The starting design was an antibody Fv that sat against the β-strands and neighbouring loops of its target, a bacterial DUF2442 domain-containing protein. All structures and binding outcomes described here were computed, and none was checked by experiment.

Target: MNPRVKSVVPNKDFTLTVTFTNGEIGVLDMKPYLEIGIFKELKNWSLFSTVKPFMGTVQWIHDQDLCPDTVYLESSKLNLSGLAKTPGV

Starting design: VH: QVQLQQSGPRLVRPSQTLSLTCAISGDSASPSYLVQSWIRQSPSRGLEWLGRTYPYSDGKNDYAVSVKSRITVNPDTSRNQFTLQLNSVTPEDTALYYCARALLLSTDLHYIFFYWGQGTLVTVSS VL: QSALTQPASVSGSPGQSITISCTGTSSDVGYSDAVSWYQQHPDKAPKVLLYEVSLRLSGVSSRFSGSKSGNTASLTISGLQAEDQADYHCSSLTDSGLEVFGGGTKLTVL

Computed backbone of the complex, before any changes:
């Protein structure tokens, strides 16, 4: 089972910073979704910024949500280059 | 891979302005989700957060109370850089200065400093 | 001095557990769970180990754990190893939206 969403922060460039239950941090680009159906209204920042964690995924105020596996698999996981870059050394 | 490369003088005289530059490489996207920050370190004070600037803000930055009257952090997006200016320095500003890029993890403003520059030791003396 | 109080140094033997405290006020450590821990080896920049009091970044050993009670956060390192010898820093969000760090703790592994 893929890790689930623990927290979410909306960013002004219409990306989401997401933390997962396994300690990973990712960024999900929502811009492609903003061209689709019920997500189109989220181009309005006041609506986009309503996003909250919900049932292991994210949900906006008018019940827009994403599959939890989609959120995990499509998020770009952040490179921890500020940590030691030589694992096993 | 995101890398931060620092540059600037290592010796500054009291009452002058300390200016440091942080150049960003390896990130192909304009980093709208990362917040540019400056942190310094000294033996007597440990790590000390100085301030941050936002890539999409209207220029409203946050600064530590201890330096707020003397500090400016500026983006330079045309050169993929950001800068620190600290005016009217004294020997107490002697420190190892780091640039860092932070990630906001919560709407309750939880930042973590993920990417750090190599550090620049700045000595303030006459 | 630093905004958050940490012991200047702690020591332990390989295999033992140690705990480093980070004490602030109701305006920072006690304000929210926005508390992080950083490890810093000599001549290197700090690196984040834990965030939100107790959450380990991916790749951080489960020997590192965090907790908070009131205005004091704690980092515990179990099964101490020689490579754990480093400086450790806590950080916290303030109720004004600013960041503060502790003074740092030097861990010596005997």

Residues are numbered sequentially along each chain, not by an antibody scheme, and the binder's are marked VH or VL. CDR-H3 laid a row of leucines across the strands: VH L103 against target T17, I25 and L78, VH L104 against target V9, and VH L105 against target T19 and I25. The backbone of VH L105 hydrogen-bonded to target S7, and VH F114 covered target L78 and L80.

Around this patch, VH S32 hydrogen-bonded to target D13, VH Y33 rested on target V27, and VH Y56 met target K12. VL E52 formed a salt bridge with target K6, while VL K47, Y51, L55, L57 and S58 touched target L83, T19, K6, I25 and E24, respectively. Each variant was built on, and compared with, the best design so far, called the template.

What VH K60→S produced, where the target was concerned, was essentially unaltered predicted binding. Neither residue made a lasting target contact from this CDR-H2 position, so the long, charged side chain apparently contributed little. The template was kept.

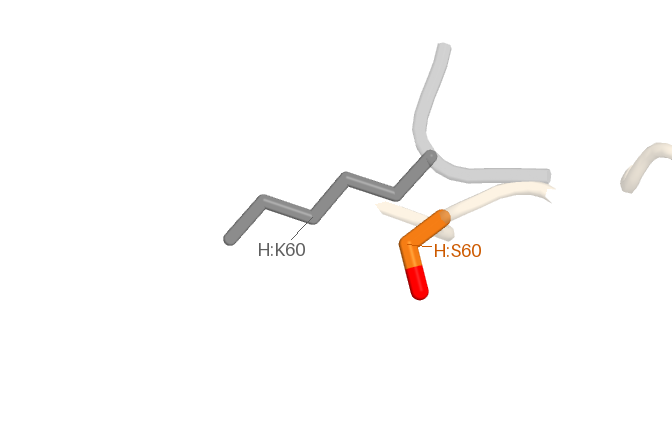
VH K60→S, with the old side chain gray and the new one orange; target residues, blue in the close-ups, are too distant to appear here. Only one of the repeated predictions is pictured each time, with dashes for its possible hydrogen bonds; only those that persist from model to model count as bonds in the text.

When VH S57→D was introduced, predicted binding improved. Neither serine nor aspartate held a contact from this part of CDR-H2. Elsewhere, VL L57 reached target L80 and VL L55 left target K6, an exchange that did not clearly explain the gain. This variant became the template.

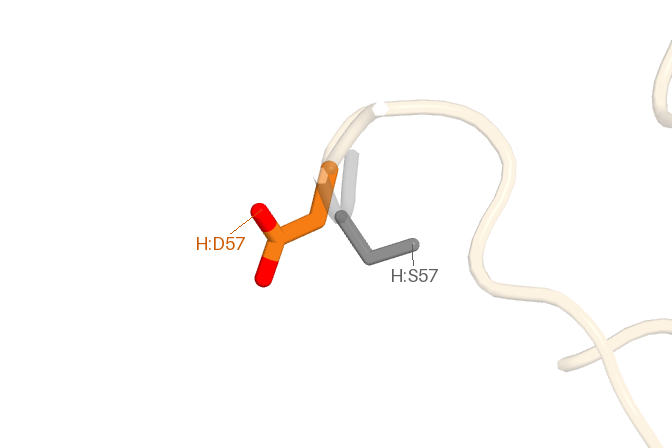
VH S57→D, with no target residue near enough to draw.

In this binder, VL S58→T did not appreciably alter modelled binding. In the template, this CDR-L2 serine lay against target E24 and shared a backbone-to-backbone hydrogen bond with target G23. Threonine only grazed the target, but the pose shifted, and VL Y51 gained a hydrogen bond to the target G23 backbone and contact with target I25. These may have offset the loss. The swap was not retained.

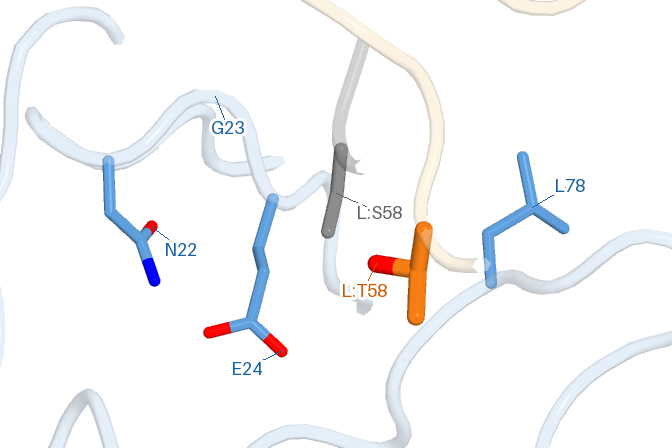
VL S58→T beside target N22, G23, E24 and L78.

VL S58→M was worth a look, because it hardly moved predicted binding. Methionine kept the backbone hydrogen bond and lay against target G23 as well as E24. A bond between backbones needs no particular side chain, which may explain the tolerance. Serine stayed.

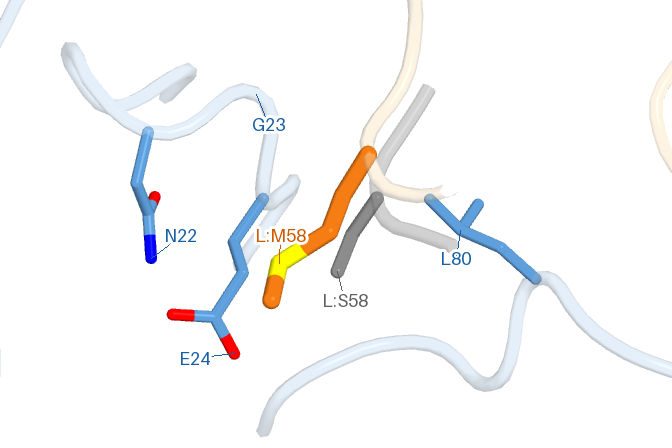
VL S58→M beside target N22, G23, E24 and L80.

What VH Y33→R + VH L105→I produced was weaker predicted binding. The CDR-H1 tyrosine had touched target N11 and V27, and the CDR-H3 leucine had met target I25 while its backbone bonded to target S7. The variant could not be placed reliably on the target, so its contacts were unknown, and neither swap could be blamed alone. Both were dropped.

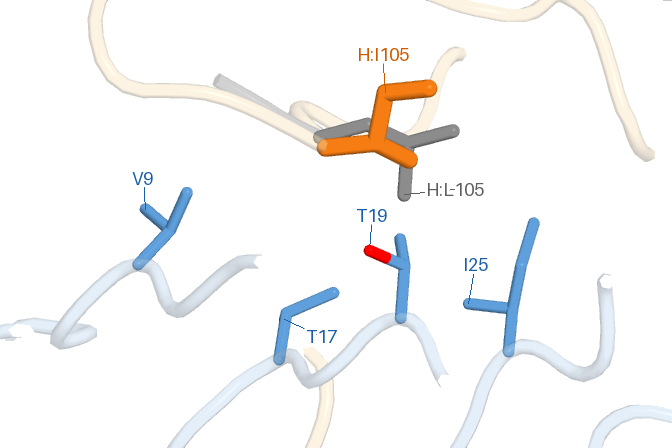
VH L105→I, one of the paired swaps, beside target V9, T17, T19 and I25.

With VH T107→A introduced, computed binding stayed about the same. This CDR-H3 threonine had only brushed target V8 and V9, and alanine brushed V9, so there was probably little to lose. The pose shifted and VL Y51 met target T19, but the template stood.

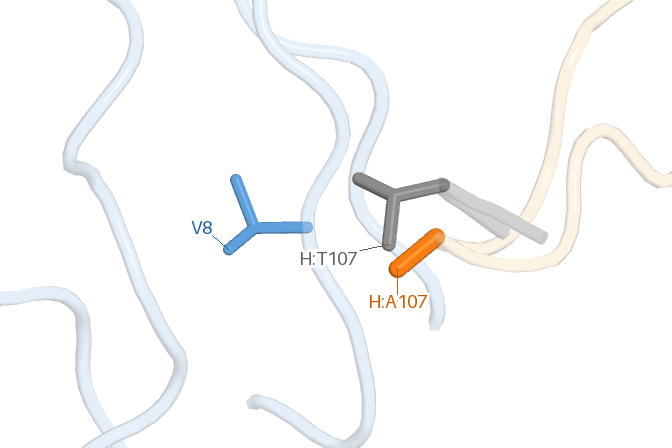
VH T107→A beside target V8.

In this binder, VH F114→L left predicted binding much as it was. The CDR-H3 ring had spanned target I25 and L80, whereas leucine reached only L80, in a shifted pose that brought VL S58 against target G23. A smaller hydrophobic side chain seemed sufficient at this nonpolar spot. Phenylalanine was retained.

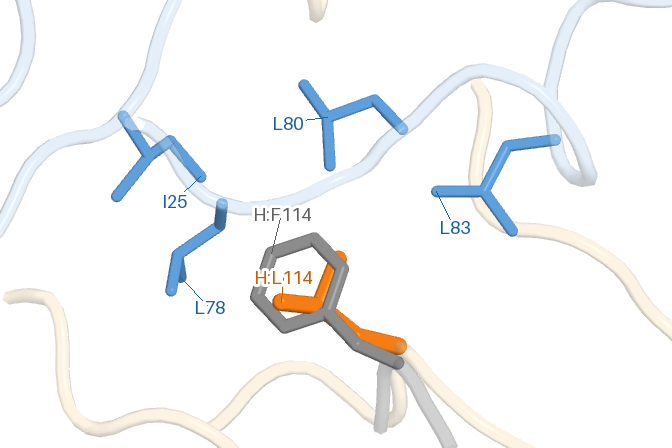
VH F114→L beside target I25, L78, L80 and L83.

VH L109→G merited a look, because it improved predicted binding. Neither residue engaged the target steadily. VL S58 gained contact with target G23, while VH L103 lost target T17. Glycine permits backbone conformations that leucine disfavors and may have helped CDR-H3 settle, although the contacts did not establish this. The swap joined the template.

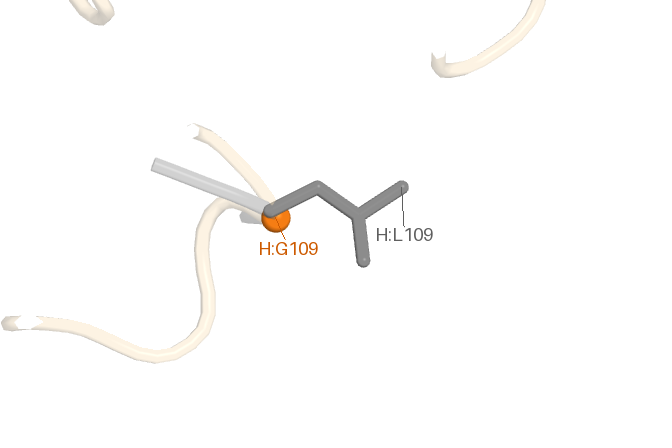
VH L109→G, with no target residue within drawing distance.

What VH Y56→V + VL S58→W produced was roughly unchanged modelled binding. In this template, VH Y56 in CDR-H2 had no persistent contact, and valine made none. Tryptophan preserved the serine's backbone bond to target G23 and its contacts with target G23 and E24, and added target N22. Covering more of this polar edge brought no evident benefit, and the pair was set aside.

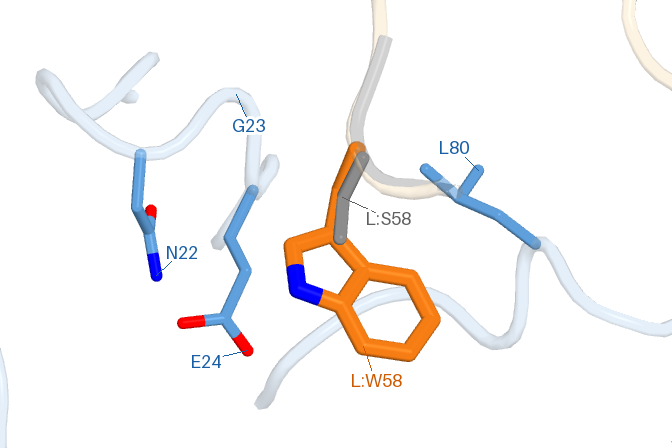
VL S58→W, one of the paired swaps, beside target N22, G23, E24 and L80.

Once VL A34→Y was introduced, predicted binding improved. This CDR-L1 position had no stable target contact before or after, but the pose changed. VH F114 traded target I25 for target L78 and N79, VL K47 met target L80, and VL S58 lost both its hydrogen bond and its packing with target G23. The larger residue may have acted indirectly, seating the Fv toward target residues 78–80. It was carried forward.

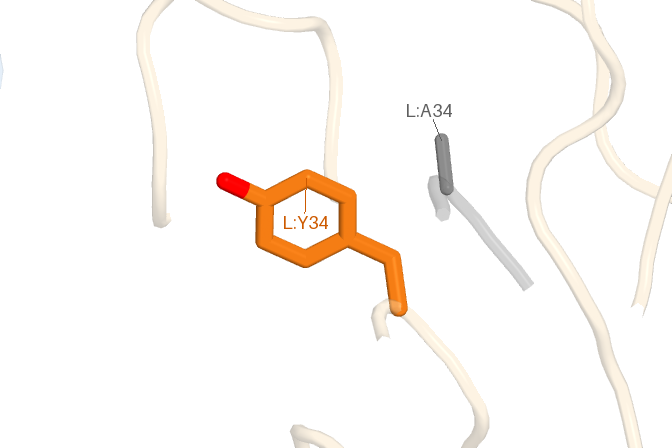
VL A34→Y, with no target residue close enough to show.

In this updated template, VH Y33→R + VH L105→I greatly reduced predicted binding. Arginine touched target N11 in place of the tyrosine's contact with target V27. Isoleucine kept the backbone bond to target S7 and contact with target T19, but lost target I25. As the pose shifted, VH L103 exchanged target L78 for T17 and VH T107 met target V9, while VH S32 stopped packing against target D13 and VL K47 left target L80.

A charged arginine is a poor partner for valine, and isoleucine branches closer to the backbone than leucine, so either swap could have disturbed the hydrophobic fit. Neither was kept.

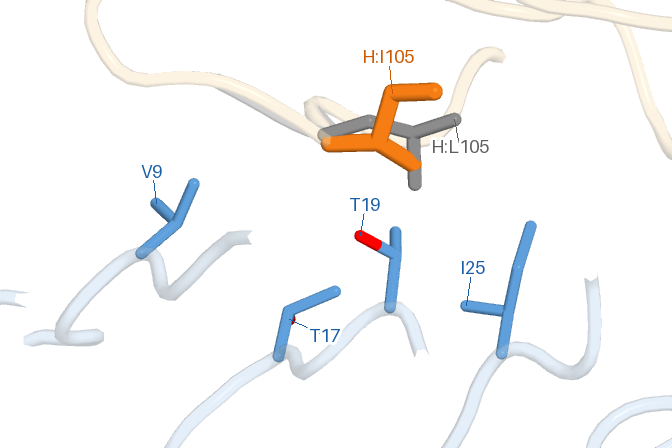
VH L105→I, one of the paired swaps, with target V9, T17, T19 and I25.

VH L104→F was worth examining, because it severely impaired computed binding. Leucine had rested on target V9, whereas phenylalanine only skimmed target V9 and T17. The Fv moved, VH L105 and VL Y51 both lost target T19, and VL Y51 lost its hydrogen bond to target G23. VL S58 gained a backbone bond to target G23 and contact with target E24, evidently too little to compensate. The rigid ring probably could not fit where leucine had, despite being hydrophobic too. Leucine stayed.

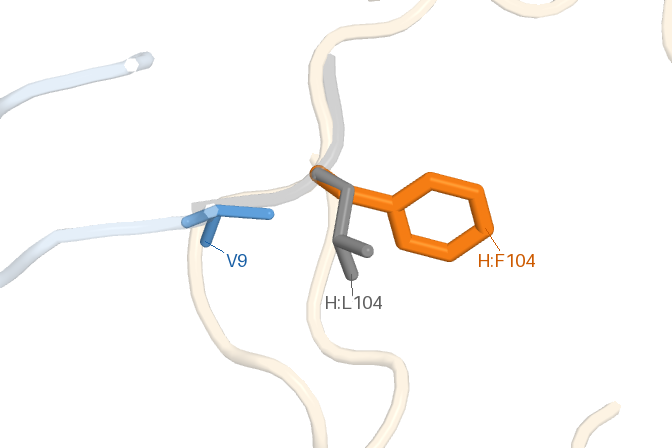
VH L104→F beside target V9.

What VH F114→I produced was about the same predicted binding. Phenylalanine had covered target L78, N79 and L80, and isoleucine kept only L78. VH L103 lost target L78 and VL K47 lost target L80, but VH S32 met target K12 and hydrogen-bonded to its backbone. As with leucine here, the aromatic ring appeared dispensable. The template was unchanged.

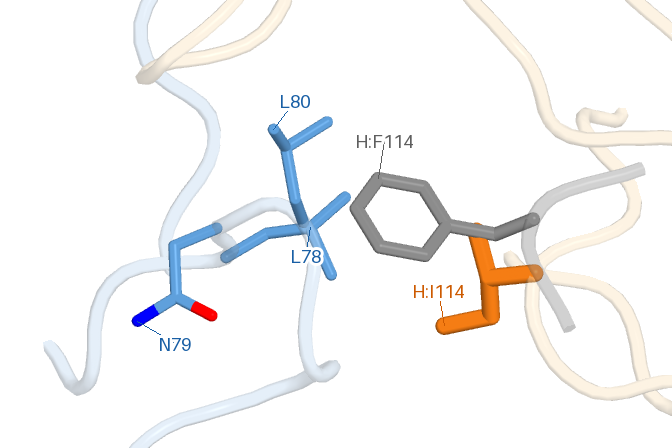
VH F114→I beside target L78, N79 and L80.

When VH P31→N + VL E52→D was introduced, modelled binding improved. Neither proline nor asparagine held a target contact from CDR-H1, and in CDR-L2 the shorter aspartate preserved the salt bridge with target K6. A less constrained loop or a less mobile acidic side chain might have helped, but the contacts did not explain the gain, and the swaps were not tested separately. Both entered the template.

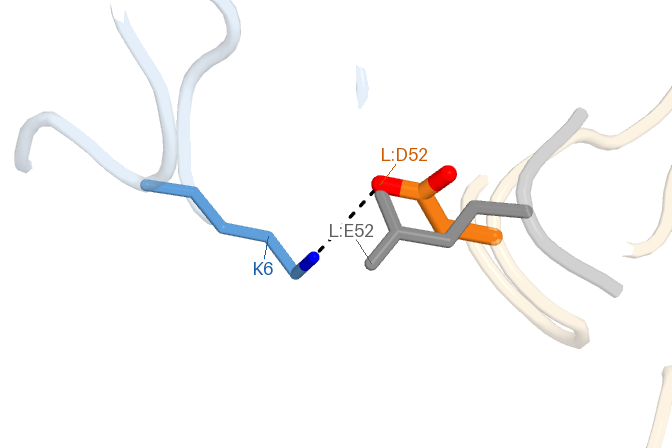
VL E52→D, one of the paired swaps, beside target K6.

In this binder, VH S106→D made little difference to predicted binding. The CDR-H3 serine had only a glancing contact with target V9, and aspartate was similarly marginal against target S7 and V9. The added charge appeared to find no partner, and serine was kept.

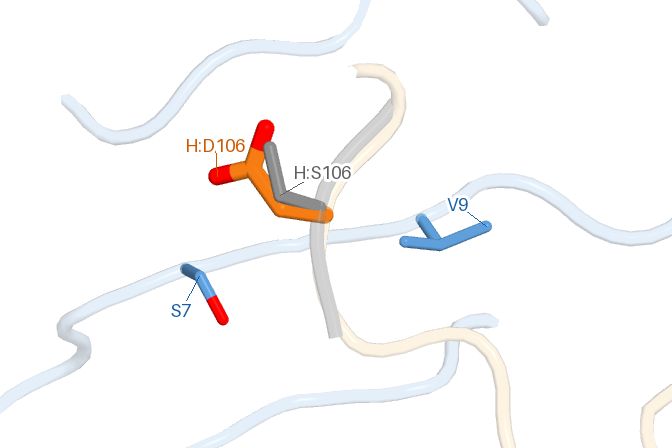
VH S106→D beside target S7 and V9.

VH S106→Y deserved a look, because it impaired predicted binding. Where serine had scarcely reached the target, tyrosine hydrogen-bonded to target K6 and lay against target S7. VH T107 also gained target V9, while VH Y115 lost target G82. The bulky ring may have strained the loop or interfered with the lysine's salt bridge, but the contacts alone did not account for the decline. The swap was rejected.

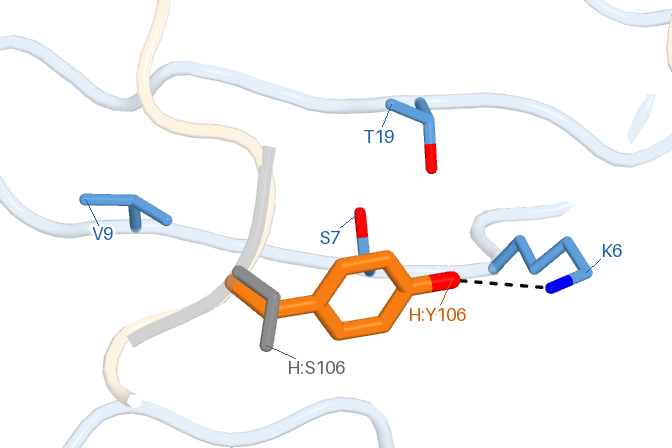
VH S106→Y beside target K6, S7, V9 and T19.

The best design overall carried VH P31→N + VH S57→D + VH L109→G + VL A34→Y + VL E52→D. Its predicted binding was far better than that of the start, and its interface was modelled with confidence.

Final design: VH: QVQLQQSGPRLVRPSQTLSLTCAISGDSASNSYLVQSWIRQSPSRGLEWLGRTYPYDDGKNDYAVSVKSRITVNPDTSRNQFTLQLNSVTPEDTALYYCARALLLSTDGHYIFFYWGQGTLVTVSS VL: QSALTQPASVSGSPGQSITISCTGTSSDVGYSDYVSWYQQHPDKAPKVLLYDVSLRLSGVSSRFSGSKSGNTASLTISGLQAEDQADYHCSSLTDSGLEVFGGGTKLTVL

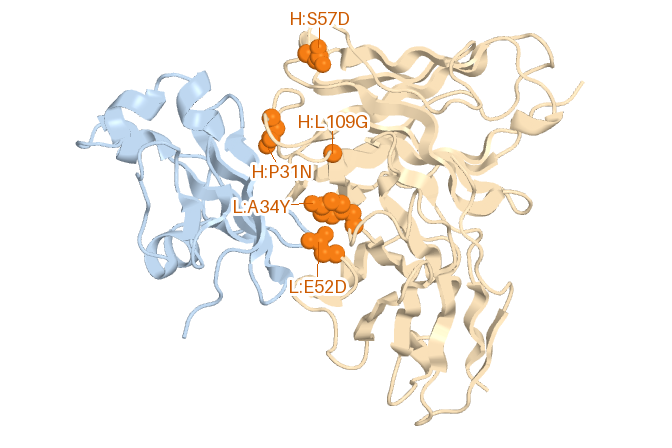
The whole final complex, with the target pale blue, the binder pale orange and the side chains that differ from the start shown as orange spheres.

Against this target, the predictions favored a closely fitted hydrophobic centre: VH L103 on target I25 and L78, VH L104 on target V9, and VH L105 on target T19 and I25, flanked by VH Y33 on target V27 and VL Y51 and L57 on target I25. VH position 114, facing target residues 78–80, accepted each hydrophobic side chain tried. Polar anchors surrounded this centre: an acid at VL position 52 for target K6, and hydrogen bonds from VH S32 to target D13, from the VH L105 backbone to target S7, and from VL Y51 to the target G23 backbone.

Away from direct contact, the predictions favored VH D57, VH G109 and VL Y34, along with VH N31 when paired with VL D52. VL position 58 tolerated varied side chains without reward. The changes to avoid were phenylalanine at VH position 104, tyrosine at VH position 106, where small polar residues fared better, and the combination of VH R33 with VH I105. Preserving the fit of the leucines appeared to matter more than adding contacts around them.